Biochemist: The target is very short patch repair endonuclease: MADIKSPEERSLNMARIRSKDTKPEIWLRRKLFAKGYRYRKNVKNVQGHPDAWLARYNTALFVHGCFWHRHNGCRYAYMPKSRIEFWTDKFQKNVERDQTVRTELEAAGIKTLIIWECTIKQMMRQEQYSDEVLSQIEDFLRSEEKFKEI

The starting nanobody, numbered sequentially along its chain, is: DVQLVESGGGLVQPGGSLRLSCAASGFTSSIAMMGWFRQAPGKEREFIGAIIVDGGDEFYAVSEWGRFTISRDNSKNTLYLQMNSLRPEDTAVYYCAAAEEIRSFQDDDFDYWGQGTLVTVSS

This is the structural model for those sequences.
């Protein structure tokens, strides 16, 4: 009887995927804190485990990595050359989870702000761009808009 | 500590091929992904491609599809870059990089860097 390879032999080691407290996340949170904004991390009562919960503004902030969350049109949303069906399915599930979280936050009346990692990395390199993005974040926090993606 | 040493660079004619090697040593069990970057004079470092150690999945910058192939010899902790159909614009210092975590494939996602090997493509 031929042995069938186990799923573990074919699967990606998910324990090595970093999804929290990345350099861009820390940098953005420090920028917001320096501007006087206060937030909580790791809140349990807000859907999707936001990277920052800005309670005063009823806003869940998510920093999305362009590769894992499939930033549309982004050069950093690299595609696999191997195991294409496996990776396509995994990426599709991530995108579907992101949409589910957004829908649940909308149903709860919570404002959702998504900042793409590539945007933050550009902010880190260019002070004028950083000021422009921070202004957009501040405008959203003070607005009645329920969703923004930067 | 992980140490990366690239080799195999040199002068090659347009249309030629070259194979680069990157030997990893030290705490190599901590490595989760390895990749190749290059930097031409006066330009920003650009991503070529990477391999995820567990499972061997390969990712490439779109511009390099078809000409460059990354491979890894797990028993030797060595990463390879096979470059075919080389052009003068491929002239650059080529860097091997490694990371302990799987993240985006941007240069600041990598923890360890080799010193680079120069590839010159000229007639």
């Amino acid at each position: 009887m031929a042995d069938i390879k186990s799923p573990e032999e074919r699967s990606l080691n998910m324990a090595r995927i970093r999804s929290k407290d990345t350099k861009p996340e820390i940098w953005l949170r420090r920028k917001l804190f320096a501007k006087g904004y206060r937030y909580r991390k790791n809140v349990k009562n807000v859907q999707g485990h936001p990277d920052a919960w800005l309670a005063r503004y009823n806003t869940a902030l998510f920093v999305h990595g362009c590769f894992w969350h499939r930033h549309n049109g982004c050069r950093y949303a690299y595609m696999p050359k191997s195991r294409i069906e496996f990776w396509t399915d995994k990426f599709q599930k991530n995108v579907e989870r992101d949409q589910t979280v957004r829908t649940e936050l909308e149903a709860a009346g919570i404002k959702t702000l998504i900042i793409w990692e590539c945007t933050i990395k550009q902010m880190m390199r260019q002070e004028q761009y950083s000021d422009e993005v921070l202004s957009q974040i501040e405008d959203f926090l003070r607005s009645e808009e329920k969703f923004k993606e930067i | 500590d992980v140490q990366l040493v690239e080799s195999g660079g040199g002068l090659v004619q347009p249309g030629g091929s070259l194979r680069l090697s990157c030997a990893a040593s030290g705490f190599t069990s901590s490595i989760a992904m390895m990749g190749w970057f290059r930097q031409a004079p006066g330009k920003e470092r650009e991503f070529i491609g990477a391999i995820i150690v567990d499972g061997g999945d390969e990712f490439y910058a779109v511009s390099e599809w078809g000409r460059f192939t990354i491979s890894r010899d797990n028993s030797k902790n060595t990463l390879y870059l096979q470059m075919n159909s080389l052009r003068p614009e491929d002239t650059a210092v080529y860097y091997c990089a490694a990371a302990e975590e799987i993240r985006s494939f941007q240069d600041d996602d990598f923890d360890y860097w080799g010193q680079g090997t120069l590839v010159t493509v000229s007639s």

Structural biologist: All the structures and outcomes here are computed predictions, untested by experiment.

Biochemist: The first variant makes D54→A and D57→S in the binder's CDR2. D54 hydrogen-bonds to target N13, while D57 forms a salt bridge with target R83 and a hydrogen bond to W87. Is this variant predicted to be the better binder?

Structural biologist: Yes, predicted better, and it becomes the incumbent. A54 rests against target S11, and S57 keeps the W87 hydrogen bond without the salt bridge. The binder's F59 and I102 pick up target Y78 and A15, respectively, while contacts with target R16 fall away. Smaller, neutral side chains may let the loop settle differently, but neither edit can be credited alone.

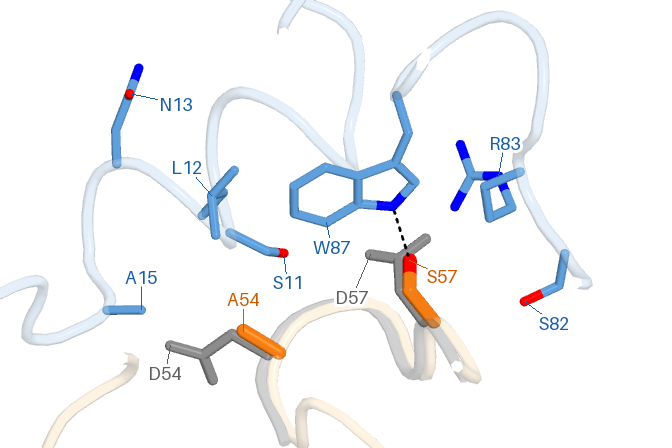
Binder edits D54→A and D57→S, with old side chains in gray, new ones in orange, and target residues including S11, N13, R83 and W87 in blue. These views use one predicted model apiece and draw its polar contacts as dashes; the text goes by what most predictions agree on, which may be fewer bonds.

Biochemist: The binder's I52, in CDR2, lies against target W87. Tell me whether I52→W is expected to gain or lose affinity.

Structural biologist: It loses predicted affinity, so I52 stays. The tryptophan reaches target L12 and W68 as well as W87, but binder A54 and I102 lose their contacts with target S11 and I17. The bulky ring may displace its neighbors.

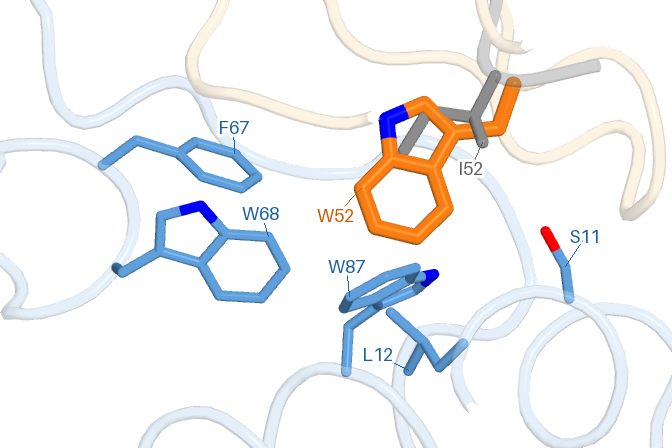
Binder edit I52→W near target L12, W68 and W87.

Biochemist: G56, in the binder's CDR2, only grazes target S82. Tell me if G56→Q compromises modelled binding.

Structural biologist: No, predicted binding is intact, about level with the incumbent, which keeps its glycine. Glutamine also just brushes S82, so it probably has little to engage.

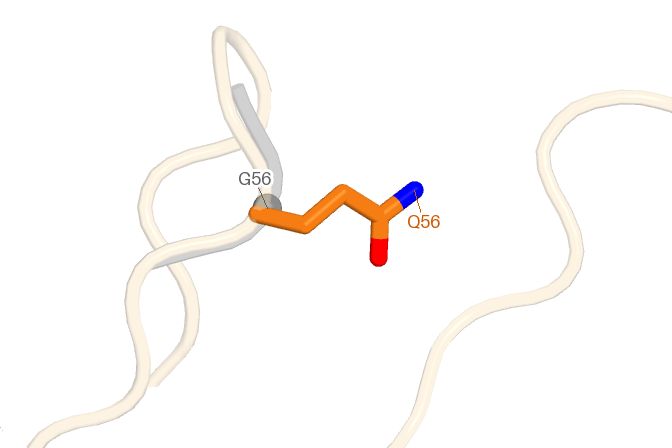
Binder edit G56→Q, with no target residue near enough to be drawn.

Biochemist: Binder S57 sits against target W87 and hydrogen-bonds to it. Does S57→N strengthen the predicted hold on the target?

Structural biologist: No, predicted binding gets far weaker, and serine stays. The variant cannot be placed reliably on the target. Size alone seems an incomplete explanation, since the similarly sized aspartate fits in the starting design.

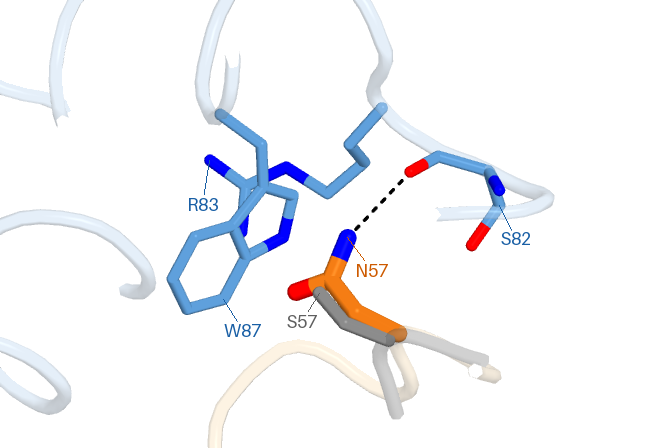
Binder edit S57→N near target S82, R83 and W87.

Biochemist: In CDR3, the binder's E101 lies along target R18 and forms a salt bridge with it. Is E101→L predicted to give the better binder?

Structural biologist: Yes, predicted better, making it the new incumbent. Leucine contacts target A15. Binder I102 trades a backbone hydrogen bond with target R16 for one to W68 and also meets F67, while binder I52 and A54 loosen their contacts. Shedding a carboxylate, which is costly to take out of water, may help CDR3 reseat.

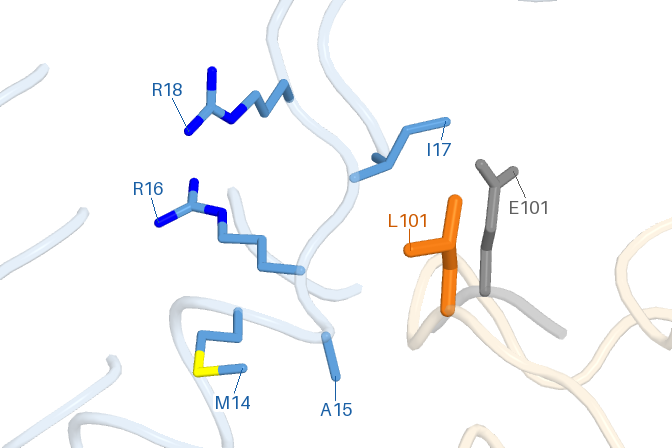
Binder edit E101→L near target A15, R16 and R18.

Biochemist: Binder L101 now touches target A15. Tell me whether L101→R gains or loses computed affinity.

Structural biologist: Neither; predicted affinity is about unchanged, and leucine is kept. Arginine lies against target R18 and hydrogen-bonds to its backbone. Since both residues serve, the earlier gain may owe more to removing glutamate than to adding a hydrophobic group.

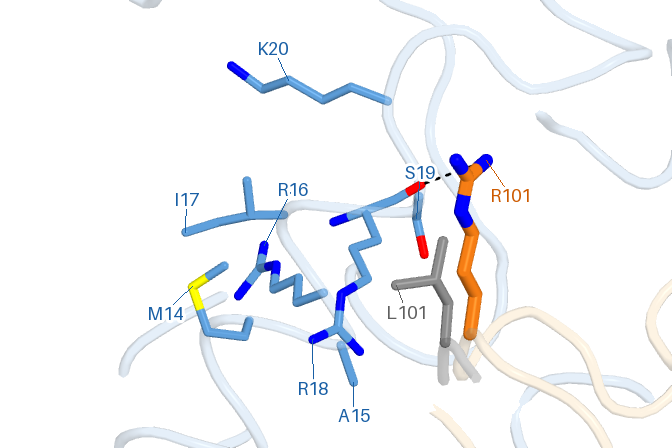
Binder edit L101→R near target A15, R18 and S19.

Biochemist: Back in CDR2, binder S57 still hydrogen-bonds to target W87. Tell me if S57→L is predicted to compromise binding.

Structural biologist: Yes, predicted binding is severely compromised, so the edit is dropped. No trustworthy arrangement of the complex emerges. Leucine's side chain is larger and cannot make that hydrogen bond, and either difference could matter.

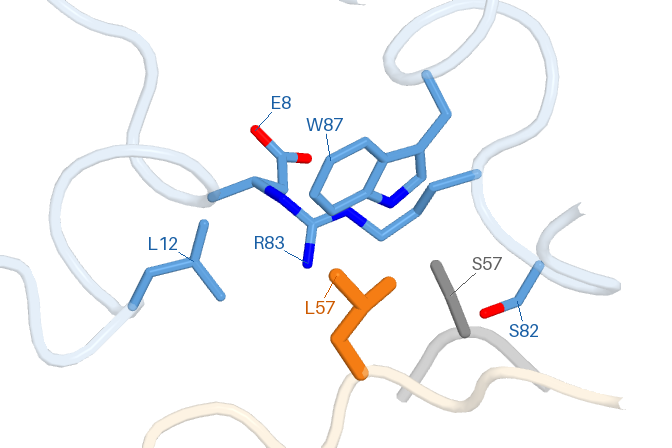
Binder edit S57→L near target S82, R83 and W87.

Biochemist: Consider A32→I in CDR1 with D109→F in CDR3. Binder A32 hardly reaches target A15, while binder D109 pairs with target K121 but sits near the like-charged E117. Do these edits strengthen the modelled hold?

Structural biologist: No, predicted binding gets much weaker, and neither is kept. I32 meets target S11 and A15, and F109 meets target P24 and E117, but its salt bridge to K121 is gone. That loss or crowding at binder position 32 could be responsible; this variant cannot separate them.

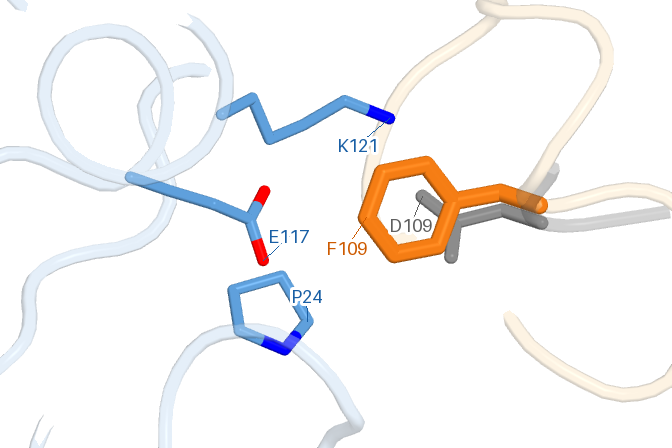
Binder edit D109→F near target P24, E117 and K121.

Biochemist: In the binder's CDR3, L101 contacts target A15, and S104 skims target F67 and K121. Is the variant with L101→M and S104→Y predicted to be the better binder?

Structural biologist: No, predicted far worse, so the incumbent stands. There is no dependable structure to read contacts from. Because position 101 accepts both leucine and arginine, I suspect the bulky tyrosine, though its effect is not isolated.

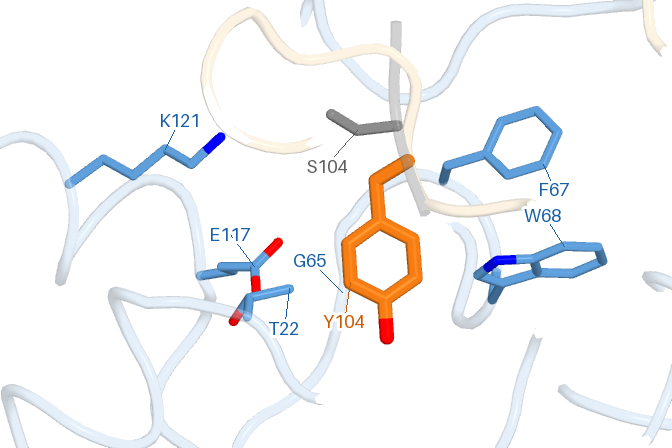
Binder edit S104→Y near target F67, W68, E117 and K121.

Biochemist: Take binder S104 alone, with its light touch on target F67 and K121. Tell me whether S104→G is expected to gain or lose affinity.

Structural biologist: It gains predicted affinity and becomes the incumbent. Glycine merely grazes F67, so the contacts don't explain the gain. It may allow a backbone turn that serine disfavors, or leave more room at a tight spot.

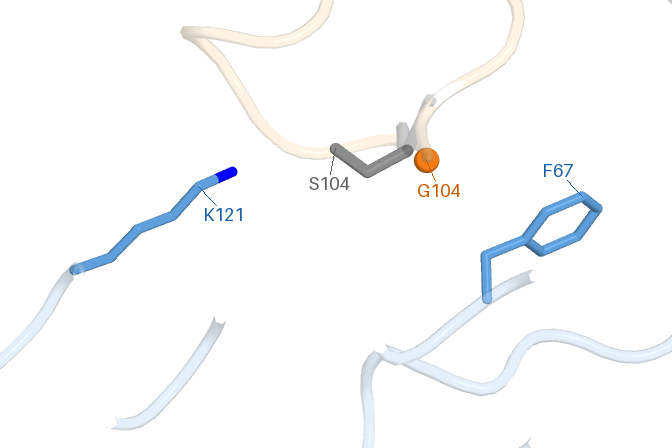
Binder edit S104→G near target F67 and K121.

Biochemist: In this incumbent's CDR3, L101 touches target A15, R18 and S19, and Q106 touches target Y76 and K121. Tell me if L101→E with Q106→D compromises modelled binding.

Structural biologist: Yes, predicted binding is compromised, and both edits are discarded. D106 keeps Y76 and forms a salt bridge with K121, but E101 retains only R18, and binder I102 loses target A15. That fits glutamate's earlier disadvantage at 101, although D106 may contribute.

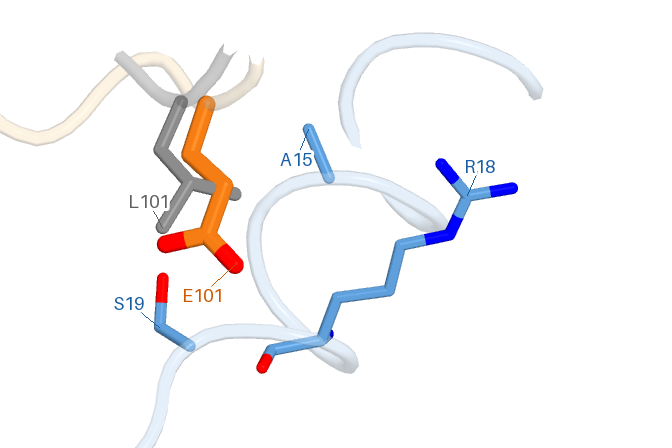
Binder edit L101→E near target A15, R18 and S19.

Biochemist: Also in CDR3, binder I102 nestles against target A15 and W68, with a backbone hydrogen bond to W68. Binder R103 lies against target S19 and T22. Does I102→E with R103→S strengthen the predicted hold?

Structural biologist: No, predicted binding gets far weaker, so both residues stay. The binder has no convincing placement. Putting a charge against a nonpolar patch and shortening the neighboring side chain could each be costly.

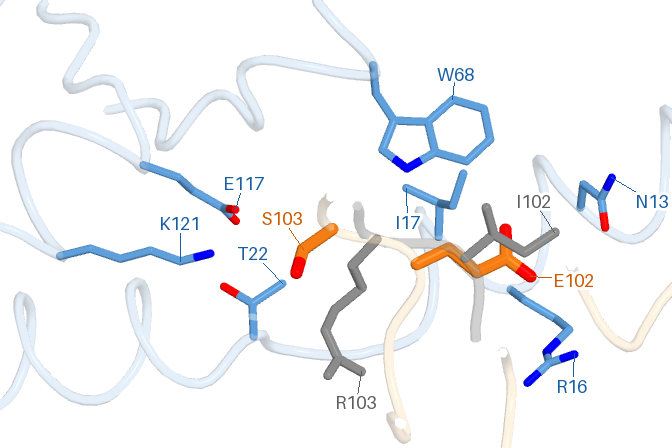
Binder edits I102→E and R103→S near target T22, W68 and E117.

Biochemist: In CDR2, the backbone of binder E58 hydrogen-bonds to target K81 and S82, while binder F59 contacts target F67, Y78, M79, P80 and W87. Is E58→Y with F59→V predicted to give the better binder?

Structural biologist: No, predicted worse, and the incumbent remains. Y58 preserves the backbone bonds, but V59 reaches only Y78 and P80, and binder L101 loses target S19. These contacts don't establish which edit is responsible.

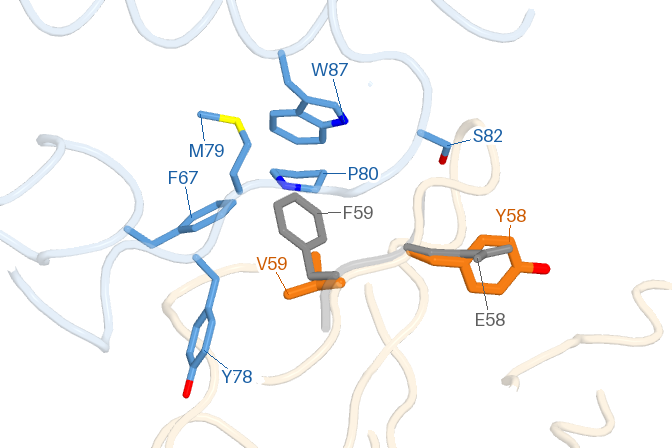
Binder edits E58→Y and F59→V near target F67, Y78, P80, S82 and W87.

Biochemist: Binder S57 hydrogen-bonds to target W87, and D108, in CDR3, forms a salt bridge with target K121. Tell me whether S57→R with D108→G gains or loses computed affinity.

Structural biologist: It loses a great deal of predicted affinity and is set aside. The complex is too uncertain to interpret. Asparagine and leucine already fare badly at 57, making arginine a plausible cause, but removing D108's charge may also hurt.

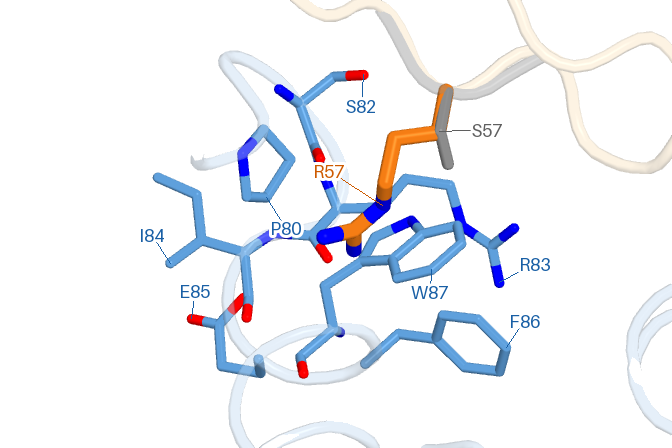
Binder edit S57→R, laid onto the incumbent's pose, near target S82, R83 and W87.

Biochemist: The binder's F105, in CDR3, sits against target F67 and Y78. Tell me if F105→Y is expected to compromise binding.

Structural biologist: Yes, predicted binding is badly compromised, so phenylalanine stays. Tyrosine touches the same rings, but binder L101 and R103 lose target S19, and binder I102 loses target A15. The added hydroxyl may be hard to accommodate there, shifting the rest of the loop.

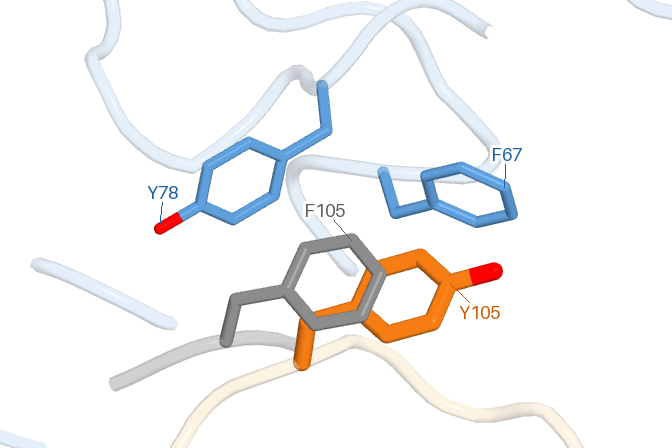
Binder edit F105→Y near target F67 and Y78.

Biochemist: Binder A54, in CDR2, only brushes target E8 and S11, and E100, in CDR3, scarcely meets target A15. Does A54→S with E100→K strengthen the modelled hold?

Structural biologist: No, predicted binding stays roughly where it was, and neither edit is adopted. Both new side chains remain at the fringe, which probably explains why even a charge reversal is tolerated.

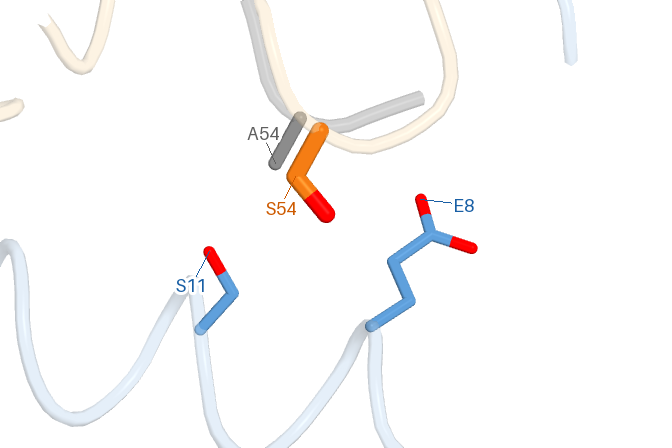
Binder edit A54→S near target E8 and S11.

Biochemist: Return to binder F59, among target F67, Y78, M79, P80 and W87. Is F59→V alone predicted to give the better binder?

Structural biologist: No, predicted comparable, so F59 is retained. Valine keeps only Y78 and P80, while a new hydrogen bond from binder S57 to the backbone of target S82 replaces binder E58's bond to that residue. The ring's wider reach appears dispensable. This points to E58→Y, alone or in combination with valine, as the earlier pair's problem.

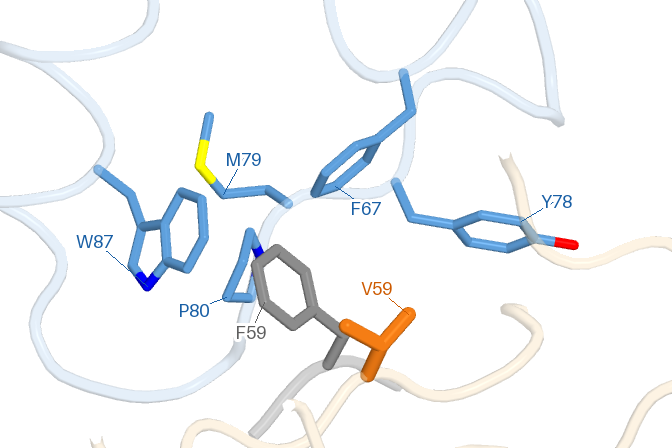
Binder edit F59→V near target F67, Y78, M79, P80 and W87.

Biochemist: Which design comes out best overall?

Structural biologist: The one carrying D54→A, D57→S, E101→L and S104→G. It is predicted to bind far better than the start, with moderate confidence in its interface. Its sequence is: DVQLVESGGGLVQPGGSLRLSCAASGFTSSIAMMGWFRQAPGKEREFIGAIIVAGGSEFYAVSEWGRFTISRDNSKNTLYLQMNSLRPEDTAVYYCAAAELIRGFQDDDFDYWGQGTLVTVSS

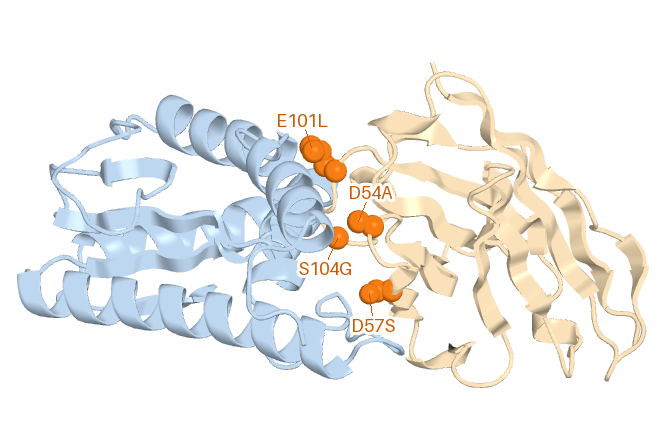
The final complex, with the target in pale blue, the binder in pale orange, and side chains that differ from the start as orange spheres.

Biochemist: What does this target want from a binder?

Structural biologist: In CDR3, the predictions favor nonpolar side chains against the target's aromatic residues: I102 on target W68, and F105 on target F67 and Y78. They prefer glycine at binder position 104, and leucine or arginine over glutamate at 101. Binder R103 rests on target S19 and T22, while binder D108 and D109 pair with target K121. The case for keeping those three and I102 rests on paired edits.

In CDR2, they favor serine at 57, hydrogen-bonded to target W87, and retaining E58, whose backbone meets target K81 and S82. Either phenylalanine or valine at binder position 59 covers target Y78 and P80. Binder positions 54, 56 and 100 are peripheral and appear tolerant.

On the binder, the predictions argue against asparagine or leucine at 57, tryptophan at 52 and tyrosine at 105, and less certainly against arginine at 57 and tyrosine at 58 or 104. Extra bulk or another salt bridge helps little by itself; what seems to matter is whether the surrounding loop stays well seated.